Biochemist: Our target is a bacterial peptidyl-prolyl cis-trans isomerase, or perhaps one domain of it. Target sequence: MVVPTTPAPTSMEVADLIKGTGTVLKTGDKFTAQYVLADYASHNDLQSSWSQGGFSATLSTGNLIAGWVKGLPGMKVGGRRELIIPPSLAYGAAGQSGIPGNDTLVFIVDLLKIG
The binder is a nanobody, numbered sequentially along its chain. Starting sequence: QVQLVESGGGLVQAGGSLRLSCAASGRISNFDQMGWFRQAPGKERDIVAAIYTRDGRTYYADSVKGRFTISRDNAKNTVYLQMNSLKPEDTAVYYCNAKKFRFPPFPNEGSWGQGTQVTVSS

Predicted structure:
Amino acid sequence: MVVPTTPAPTSMEVADLIKGTGTVLKTGDKFTAQYVLADYASHNDLQSSWSQGGFSATLSTGNLIAGWVKGLPGMKVGGRRELIIPPSLAYGAAGQSGIPGNDTLVFIVDLLKIG
Amino acid sequence: QVQLVESGGGLVQAGGSLRLSCAASGRISNFDQMGWFRQAPGKERDIVAAIYTRDGRTYYADSVKGRFTISRDNAKNTVYLQMNSLKPEDTAVYYCNAKKFRFPPFPNEGSWGQGTQVTVSS
Repeated sequence: MVVPTTPAPTSMEVADLIKGTGTVLKTGDKFTAQYVLADYASHNDLQSSWSQGGFSATLSTGNLIAGWVKGLPGMKVGGRRELIIPPSLAYGAAGQSGIPGNDTLVFIVDLLKIG
Repeated sequence: QVQLVESGGGLVQAGGSLRLSCAASGRISNFDQMGWFRQAPGKERDIVAAIYTRDGRTYYADSVKGRFTISRDNAKNTVYLQMNSLKPEDTAVYYCNAKKFRFPPFPNEGSWGQGTQVTVSS
């Protein structure tokens, strides 16, 4: 995964790396995706869903970090979207296991299906 | 869900000290992090201090380093914030927080107390 070398942005950035052609993801949908997570500053990969055989969830407030809930709607099945998520929309100043405090995260998300 | 009840807030003159307590209804060792946050009127709730249950590591916001100390008593299921050399800018509602970490992209699960007011007069 390619991590930007510029200073971390202060607000979330969203970019479609591959535009999908299928059904449009909306808030509230159940979906299946693959993702890679990296630390913005260090460029190190932290985690991926590929080792877990994929990822399914409901796209709703409280069920996923705010950056996903705000950043994924409008994505189409078959698409790939990059999310650069500031800590305020992820794990904040305190961080968590394996994620430093005040860490900006980069997710590359492949939307595989809705439902 | 754990219930968290803060106490020890009040009115204090600048330069003074207060000790906040947070009593938990359950075992604090079951959480990954215990913390103190504060919110002044019109501002977002900001972290003040945290303690990580696995290794006891602490975190302090720059504005309170050297003045505030977080500690815990696992037997009493209580977390403390010792606040020394208080300044008017420390005036805020102080909240206790207990977090259990979840695998990304899941949010941390957290519980919050109702808060205790700290007012520092000049």
Where do the two meet?

Structural biologist: Mostly through CDR3, the nanobody's long third loop. Its Pro104, Pro105, Phe106 and Pro107 sit against a largely greasy surface that includes the target's Tyr35, Leu37, Phe55, Leu64, Trp68, Tyr91 and Phe107. The backbones of Arg102, Pro104, Pro105 and Phe106 add hydrogen bonds. On one side, binder Phe101 and Asn108 meet the target's Gln96, while Ile47 and Tyr52 reach Ala94. Keep in mind that every structure and every binding outcome we discuss is computed by a prediction model; no assay has tested any of it.

Biochemist: Start with N108D. Asn108, late in CDR3, packs against the target's Tyr91 and hydrogen-bonds to Gln96. If we introduced this mutation, should we expect the binder to improve?

Structural biologist: No, a decline is expected, so the template keeps Asn108. The model gives no placement of Asp108 that we can trust. The swap adds a negative charge at nearly constant size, but the contacts can't tell us whether that is the cause.

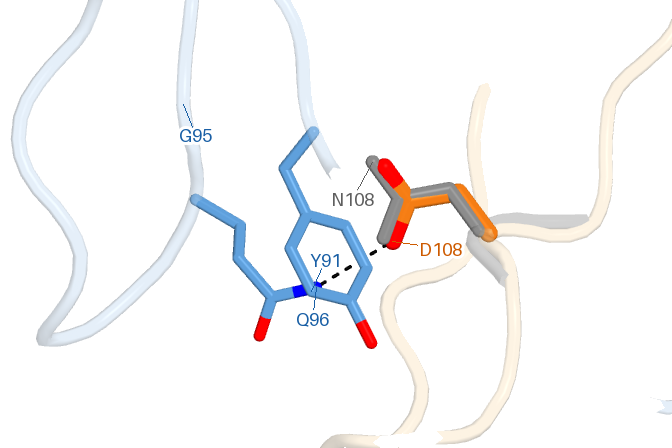
N108D in close-up, with the old side chain in gray, the new one in orange and the target's Tyr91, Gly95 and Gln96 in blue. Throughout, dashed lines are the polar contacts of just the one model drawn; the description keeps to bonds found in a majority of the models.

Biochemist: Same position, but N108M: a flexible, greasy side chain replaces the amide that meets Tyr91 and Gln96. Would you call the result a stronger or weaker binder?

Structural biologist: Weaker, by prediction, and Asn108 stays. Again the contacts of the new residue are unreliable. A plausible reason is that methionine's side chain can't replace asparagine's polar interaction with Gln96.

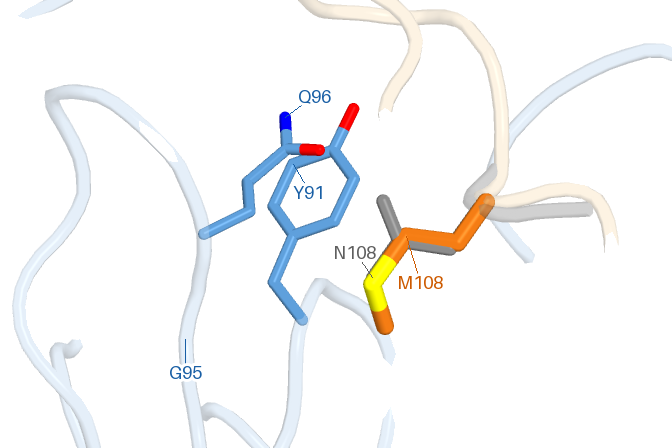
N108M in close-up, beside the target's Tyr91, Gly95 and Gln96.

Biochemist: Now a pair, F103R/F106M. Phe103 makes only marginal contact with the target's Gln47 and Tyr91. Phe106 packs on Phe55 and Leu64, and its backbone hydrogen-bonds to Tyr91. Does this variant outperform the template?

Structural biologist: Yes, it is predicted to outperform, and both mutations carry forward. Arg103's side chain now hydrogen-bonds to the backbone of the target's Ser48. Met106 keeps the backbone bond to Tyr91 but gives up the packing. Nearby, Pro104 gains packing on Gln96 and loses a backbone bond to Gln47, while Pro107 gains packing on Gly62. Arginine's new polar contact may help, but this pair alone can't divide the credit.

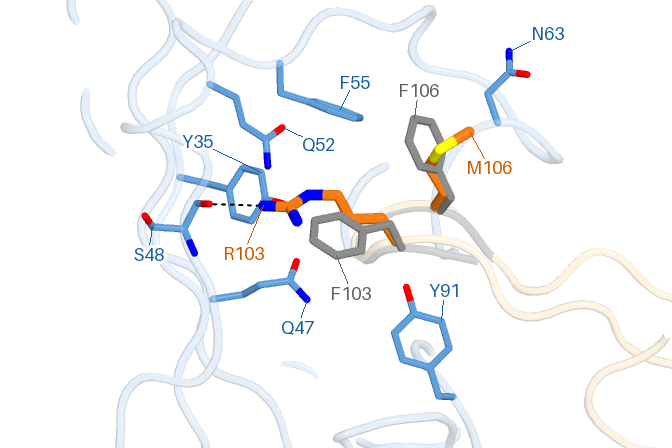
F103R/F106M in close-up, with the target's Tyr35, Gln47, Ser48, Gln52, Phe55, Asn63 and Tyr91.

Biochemist: Next, P105L/P107Y. Pro105 packs on the target's Tyr35, Phe55, Leu64, Trp68 and Phe107, and pairs backbone to backbone with Ile65. Pro107 packs on Gly62, Asn63 and Leu64. Does the variant bind the target more tightly than the template?

Structural biologist: No; binding is predicted to be much weaker, and both prolines stay. No dependable interface emerges for either new residue. Both side chains are bulkier than proline, so crowding is possible, but the contacts can't confirm it or separate the two changes.

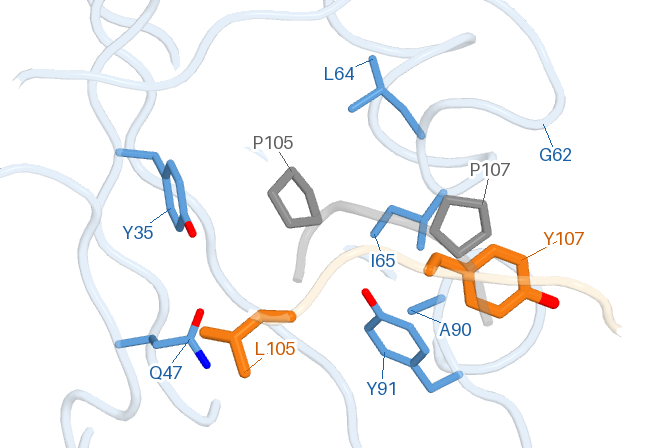
P105L/P107Y laid onto the earlier design's pose, with the target's Tyr35, Gln47, Gly62, Leu64, Ile65, Ala90 and Tyr91.

Biochemist: Consider Y52L/M106V. Tyr52, in CDR2, uses its side chain to hydrogen-bond to the backbone of the target's Ala94. Met106 offers its backbone to Tyr91. Should we expect improvement?

Structural biologist: No, expect a decline; the template is unchanged. Leu52 has no steady contact with the target, since its side chain can't make tyrosine's hydrogen bond. Val106 keeps the backbone bond to Tyr91 and even packs on Phe55. With two mutations together, we can't assign the loss to either.

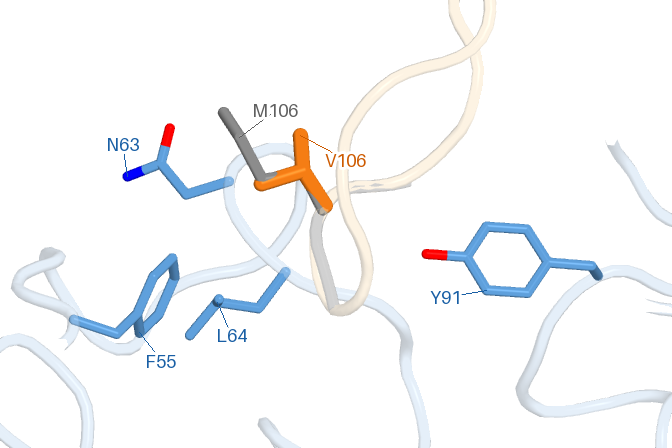
The M106V part of the variant in close-up, with the target's Phe55, Asn63, Leu64 and Tyr91.

Biochemist: M106Y alone, then. It puts a large aromatic ring where Met106 contributes mainly its backbone bond to the target's Tyr91. Stronger or weaker?

Structural biologist: Neither; the prediction is comparable to before, and Met106 stays. Tyr106 packs on Phe55 and Leu64 and retains the backbone bond. However, Pro105 loses its packing on Leu64, and Pro107 loses Gly62. The gains and losses may roughly cancel.

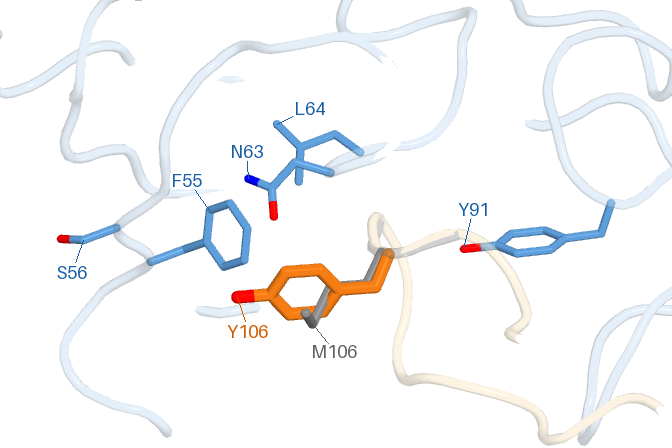
M106Y in close-up, with the target's Phe55, Ser56, Asn63, Leu64 and Tyr91.

Biochemist: How about Q33L/P107T? Gln33, in CDR1, has only a marginal contact with the target's Ala94, while Pro107 packs on Gly62, Asn63 and Leu64. Does this one outperform the template?

Structural biologist: No, the two are predicted to perform alike, so neither mutation is kept. Leu33 is as marginal as Gln33. Thr107 looks busier: its side chain hydrogen-bonds to the backbones of Gly62 and Asn63, its backbone pairs with Asn63, and it adds packing on Ile65. Arg102 also gains a bond to Asn63's backbone, and Pro104 gains packing on Ile99. Against that, Arg103 loses Ser48 and Pro105 loses Leu64, which may offset the gains.

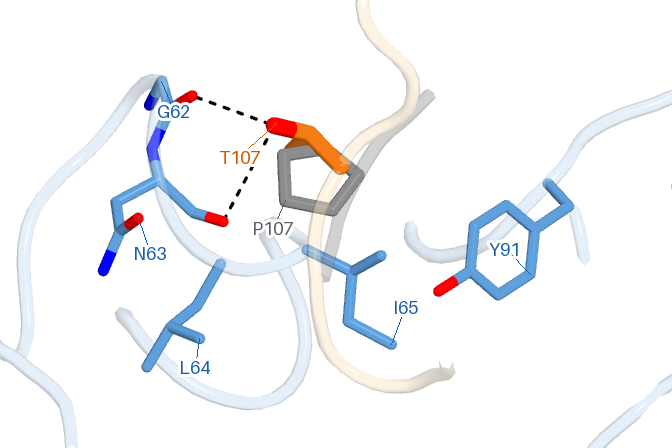
The P107T part of the variant in close-up, with the target's Gly62, Asn63, Leu64, Ile65 and Tyr91.

Biochemist: A larger set: Y52R/R102K/R103Y/P105L. Tyr52 bonds to Ala94's backbone, Arg102's backbone bonds to Gln96, Arg103's side chain reaches Ser48's backbone, and Pro105 fills its greasy site beside Ile65. Is binding to the target tighter?

Structural biologist: No; it is predicted to be weaker, and none of the four is kept. The binder settles in a different pose. Arg52 forms a salt bridge with the target's Asp103 and packs on Pro100. Tyr103 now packs on the target's Leu37, Gln47, Tyr91, Leu105 and Phe107, with a backbone bond to Tyr35. Leu105 of the binder keeps only Phe55 from the old packing and bonds through its backbone to Tyr91, while Lys102 is marginal. New contacts evidently don't make up for the old arrangement, though no single mutation can be blamed.

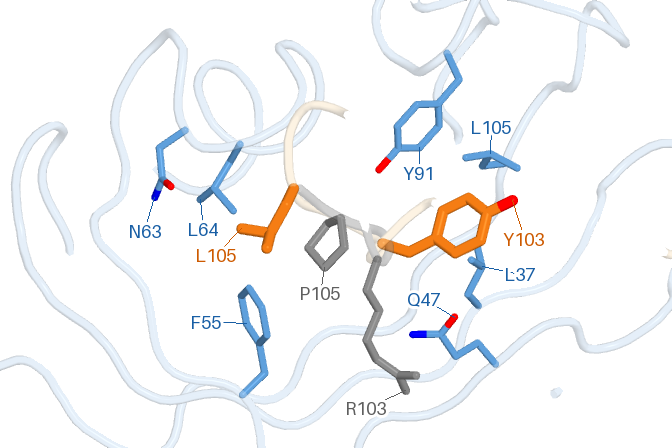
The R103Y and P105L parts of the variant in close-up, with the target's Leu37, Gln47, Phe55, Asn63, Leu64, Tyr91 and Leu105.

Biochemist: Another set of four: Q33E/Y52L/P107K/N108I. Gln33 is marginal at Ala94, Tyr52 bonds to that residue's backbone, Pro107 packs on Gly62, Asn63 and Leu64, and Asn108 engages Tyr91 and Gln96. Would you expect improvement?

Structural biologist: No, expect a large decline, with the template unchanged. None of the new residues has a contact we can rely on. Isoleucine can't offer asparagine's polar group to Gln96, which may contribute, but four changes at once leave the cause open.

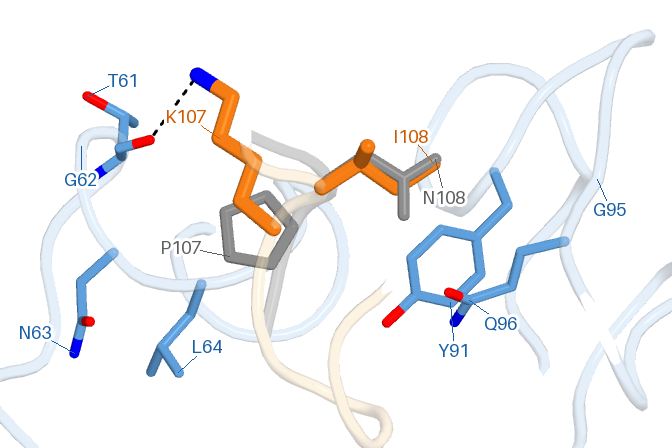
The P107K and N108I parts of the variant in close-up, with the target's Thr61, Gly62, Asn63, Leu64, Tyr91, Gly95 and Gln96.

Biochemist: Back to one position with M106F, which restores the starting residue while Arg103 stays. Met106 still holds Tyr91 through its backbone. Stronger or weaker?

Structural biologist: Neither; it is predicted to be comparable, and Met106 stays. Phe106 regains packing on the target's Phe55 and Leu64 and keeps the backbone bond, while Pro104 loses Gln96 and Pro107 loses Gly62. This is informative: the variant amounts to the starting design plus F103R, yet it matches the template. That suggests F103R supplied most of the earlier pair's predicted gain.

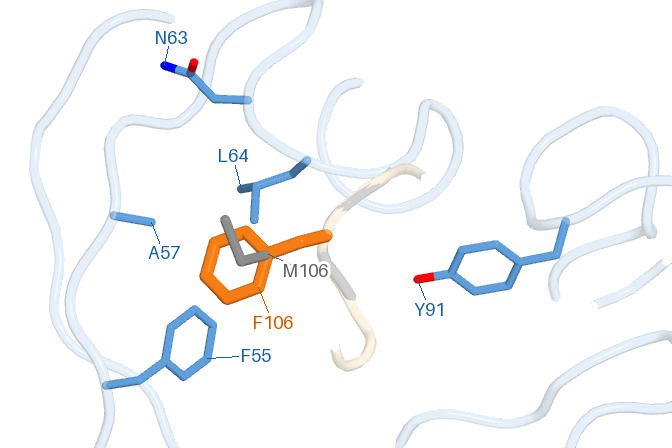
M106F in close-up, with the target's Phe55, Ala57, Asn63, Leu64 and Tyr91.

Biochemist: P107A trims the proline that packs on the target's Gly62, Asn63 and Leu64. Does it outperform the template?

Structural biologist: Yes, it is predicted to outperform, and Ala107 carries forward. It packs on Gly62 and Leu64 and pairs backbone to backbone with Asn63. Elsewhere, Tyr59 gains Ala94, Arg103 gains a hydrogen bond to Gln47 and Pro104 gains Ile99; Ile47 loses Ala94, Pro104 loses Gln96 and Pro105 loses Leu64. Alanine's small size and freer backbone may suit this spot. The Asn63 pairing can't be the whole story, because Thr107 made it too, without a predicted gain.

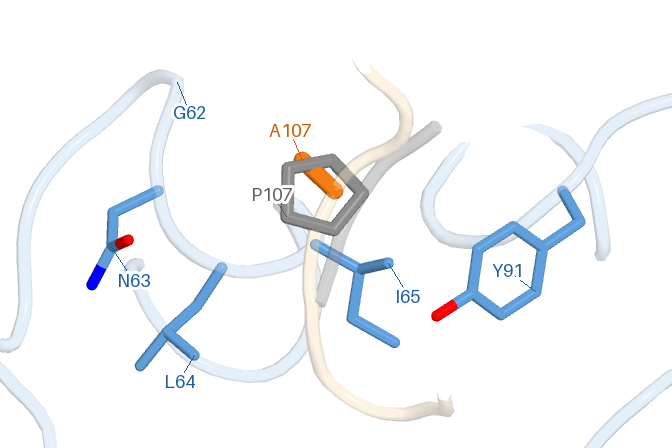
P107A in close-up, with the target's Gly62, Asn63, Leu64, Ile65 and Tyr91.

Biochemist: Now F101Y/P104E/P105I/A107R. Phe101 packs on Gln96 and Ser97. Pro104 packs on Leu37, Gln47, Tyr91 and Ile99, with a backbone bond to Tyr35. Pro105 packs on Tyr35, Phe55, Trp68 and Phe107 and pairs with Ile65, and Ala107 pairs with Asn63. Tighter binding to the target?

Structural biologist: No; binding is predicted to be far weaker, and nothing is kept. The model offers no trustworthy contacts for the new residues. Glu104 would bring a charge to a mostly greasy site, a likely handicap, but its share can't be isolated.

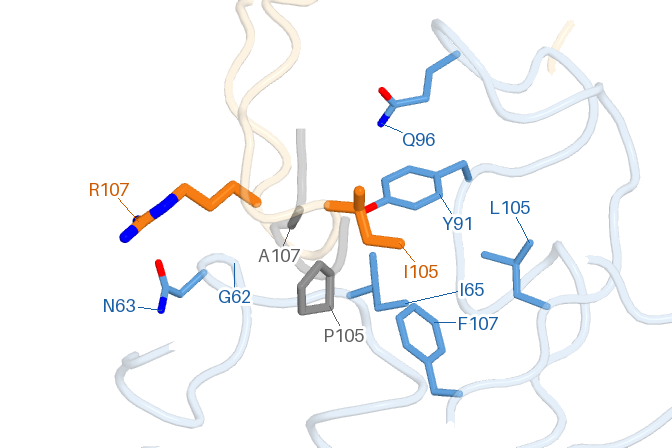
The P105I and A107R parts of the variant, laid onto the earlier design's pose, with the target's Gly62, Asn63, Ile65, Tyr91, Gln96, Leu105 and Phe107.

Biochemist: Y59W/R103N next. Tyr59, in CDR2, packs on the target's Ala93 and Ala94. Arg103 packs on and hydrogen-bonds to Gln47 and Gln52, and also bonds to Ser48's backbone. Should we expect improvement?

Structural biologist: No, expect a decline; Tyr59 and Arg103 remain. Trp59 keeps both alanine contacts. Asn103, though, is left with a marginal touch on Tyr91, and Asn108 loses its bond to Gln96, while Ala107 gains packing on Asn63. Asparagine is shorter than arginine, which probably explains the lost polar contacts, though Y59W could also play a part.

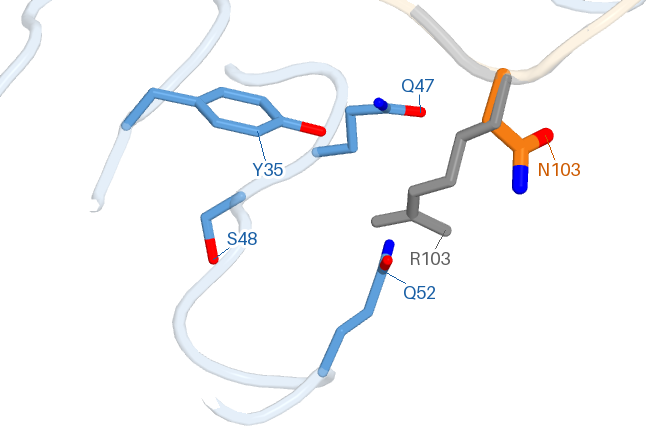
The R103N part of the variant in close-up, with the target's Tyr35, Gln47, Ser48 and Gln52.

Biochemist: And Q33E/F101L/P105T/N108S? Gln33 is marginal near Ala94 and Gly95, Phe101 packs on Gln96 and Ser97, Pro105 fills its greasy site, and Asn108 engages Tyr91 and Gln96. A stronger or weaker binder?

Structural biologist: Much weaker, by prediction, so the template stands. No reliable contacts appear for the replacements. Threonine is more polar than proline, a doubtful match for the site around Phe55 and Trp68, but the other three changes may matter as well.

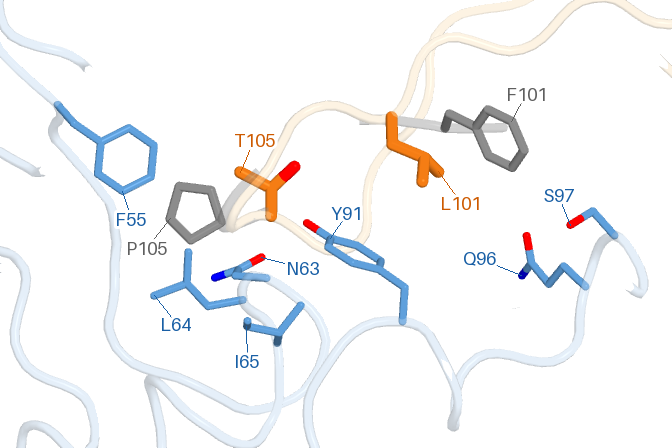
The F101L and P105T parts of the variant in close-up, with the target's Phe55, Asn63, Leu64, Ile65, Tyr91, Gln96 and Ser97.

Biochemist: Try Y52S/F101I/P104G/P105Y. This alters Tyr52's bond to Ala94's backbone, Phe101's packing on Gln96 and Ser97, and both prolines in the greasy site. Does it outperform the template?

Structural biologist: No, it is predicted to underperform badly, and all four mutations are dropped. The new contacts can't be read with confidence. Gly104 has no side chain to pack against Leu37, Tyr91 and Ile99, which may hurt, but the effects remain entangled.

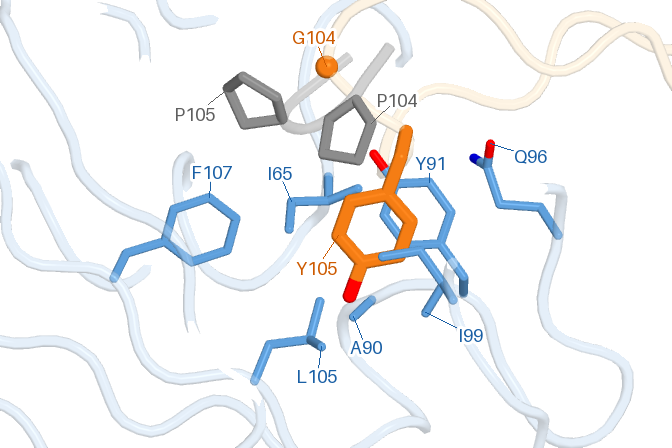
The P104G and P105Y parts of the variant, laid onto the earlier design's pose, with the target's Ile65, Ala90, Tyr91, Gln96, Ile99, Leu105 and Phe107.

Biochemist: M106Y/N108D combines two mutations we have met separately. Met106 now packs on the target's Phe55 and bonds through its backbone to Tyr91; Asn108 packs on Tyr91 and bonds to Gln96. Is binding tighter?

Structural biologist: No, it is predicted to be essentially unchanged, and the template keeps Met106 and Asn108. Tyr106 packs on Phe55, Asn63 and Leu64 and keeps its backbone bond. Asp108 retains both of asparagine's contacts, while Arg103 loses Gln47. So aspartate's predicted penalty in the starting design doesn't reappear here, perhaps because the surrounding loop has changed.

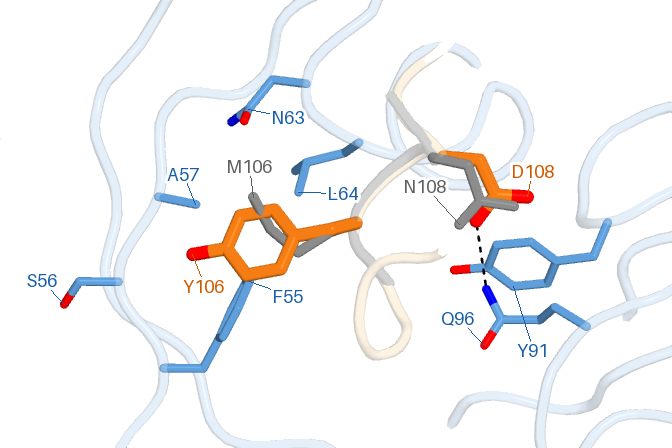
M106Y/N108D in close-up, with the target's Phe55, Ser56, Ala57, Asn63, Leu64, Tyr91 and Gln96.

Biochemist: Now Y52N/R54K/F101W/G110D. Tyr52 bonds to Ala94's backbone and Phe101 packs on Gln96 and Ser97. Arg54 in CDR2 and Gly110 in CDR3 have no steady target contact. Should we expect improvement?

Structural biologist: Yes, improvement is expected, and all four carry forward. Yet the contacts don't explain it. Asn52 loses the bond to Ala94, Trp101 packs on the same two residues as Phe101, and Lys54 and Asp110 still have no steady contact. The credit belongs to the set.

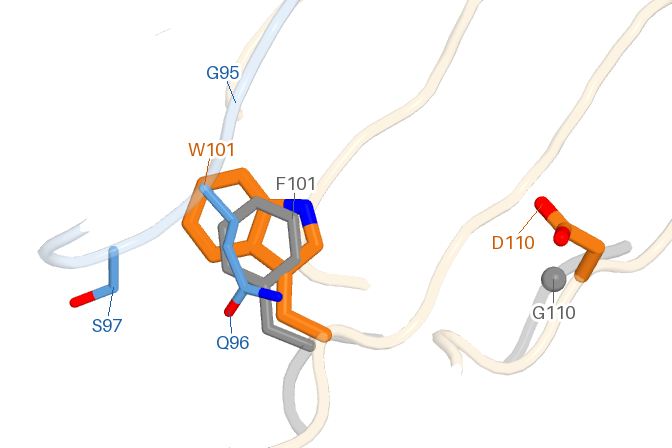
The F101W and G110D parts of the variant in close-up, with the target's Gly95, Gln96 and Ser97.

Biochemist: P105G, alone, strips the side chain that packs on the target's Tyr35, Phe55, Trp68 and Phe107, leaving only backbone beside Ile65. Stronger or weaker?

Structural biologist: Far weaker, by prediction, so Pro105 stays. Gly105 keeps the Ile65 pairing and even gains a backbone bond to Tyr91, but all that side-chain packing disappears. Arg103 picks up Phe55 and Pro104 picks up Phe107, while Tyr59 loses Ala94, Pro104 loses Tyr91 and Ala107 loses Gly62. The likely reason is the lost greasy packing, which the backbone bonds don't replace.

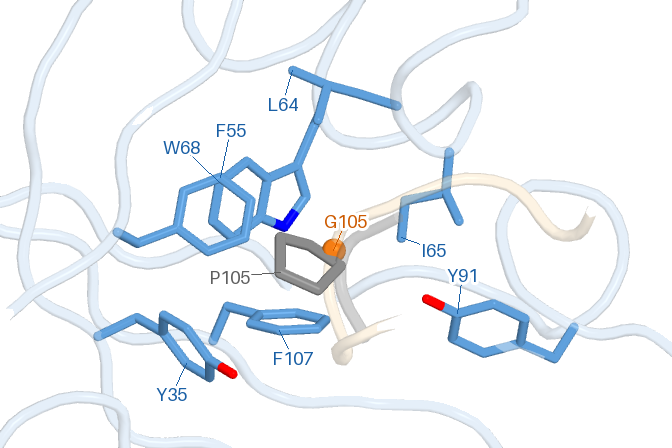
P105G in close-up, with the target's Tyr35, Phe55, Leu64, Ile65, Trp68, Tyr91 and Phe107.

Biochemist: Last, W101Y. Trp101 packs on the target's Gln96 and Ser97. Does the smaller aromatic outperform it?

Structural biologist: No, they are predicted to perform alike, and Trp101 stays. Tyr101 packs on the same two residues, so either aromatic ring seems to serve here.

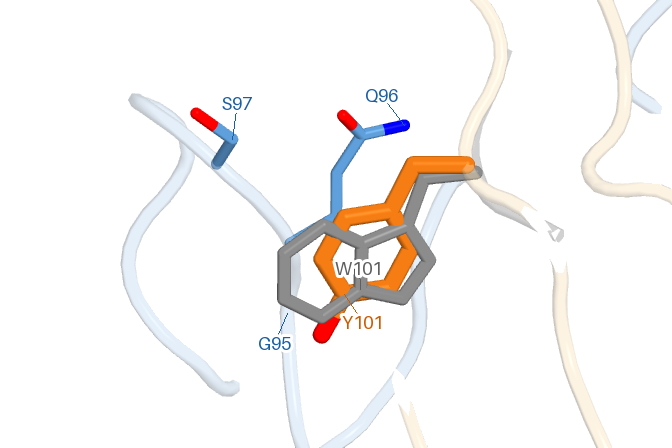
W101Y in close-up, with the target's Gly95, Gln96 and Ser97.

Biochemist: So which design finishes as the best?

Structural biologist: The one carrying Y52N, R54K, F101W, F103R, F106M, P107A and G110D. It is predicted to be a far better binder than the starting design, though confidence in its modelled interface is only moderate. Final sequence: QVQLVESGGGLVQAGGSLRLSCAASGRISNFDQMGWFRQAPGKERDIVAAINTKDGRTYYADSVKGRFTISRDNAKNTVYLQMNSLKPEDTAVYYCNAKKWRRPPMANEDSWGQGTQVTVSS

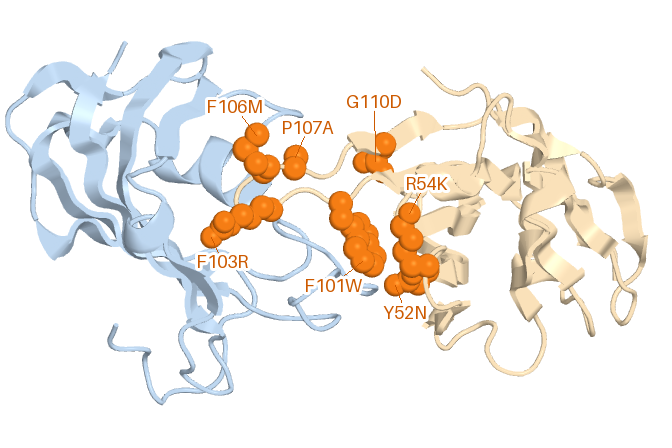
The whole final complex, with the target in pale blue, the binder in pale orange and the side chains that differ from the start as orange spheres.

Biochemist: What, then, does this target want from a binder?

Structural biologist: The predictions favor a CDR3 that fills the greasy site and lines it with backbone hydrogen bonds. Pro105 is the clearest anchor. Removing its side chain alone is predicted to be very costly, and every variant replacing it with leucine, isoleucine, threonine or tyrosine also declines, though always alongside other mutations. Pro104 looks similar, but glycine and glutamate were tried there only in combinations.

Biochemist: And around those prolines?

Structural biologist: Position 103 favors a long, polar arginine that can reach Gln47, Ser48 and Gln52; tyrosine and asparagine appear only in weaker combinations. Position 106 accepts methionine, phenylalanine or tyrosine about equally, while valine's one trial is clouded by Y52L. Position 107 favors small alanine. Threonine is tolerated alongside Q33L, and tyrosine, lysine and arginine occur only in sets predicted to be much weaker.

Biochemist: What about the Gln96 side?

Structural biologist: Position 101 favors an aromatic ring, with tryptophan and tyrosine equivalent in the final setting; leucine and isoleucine appear only in failing sets. At 108, asparagine is the safest choice. Methionine is predicted to weaken binding, and aspartate's effect depends on its surroundings. Tyr52's bond to Ala94 seems dispensable, at least within the set that brought in Asn52. Above all, avoid trading the packing at Pro105 for extra hydrogen bonds, and be wary of changing several CDR3 contact residues at once.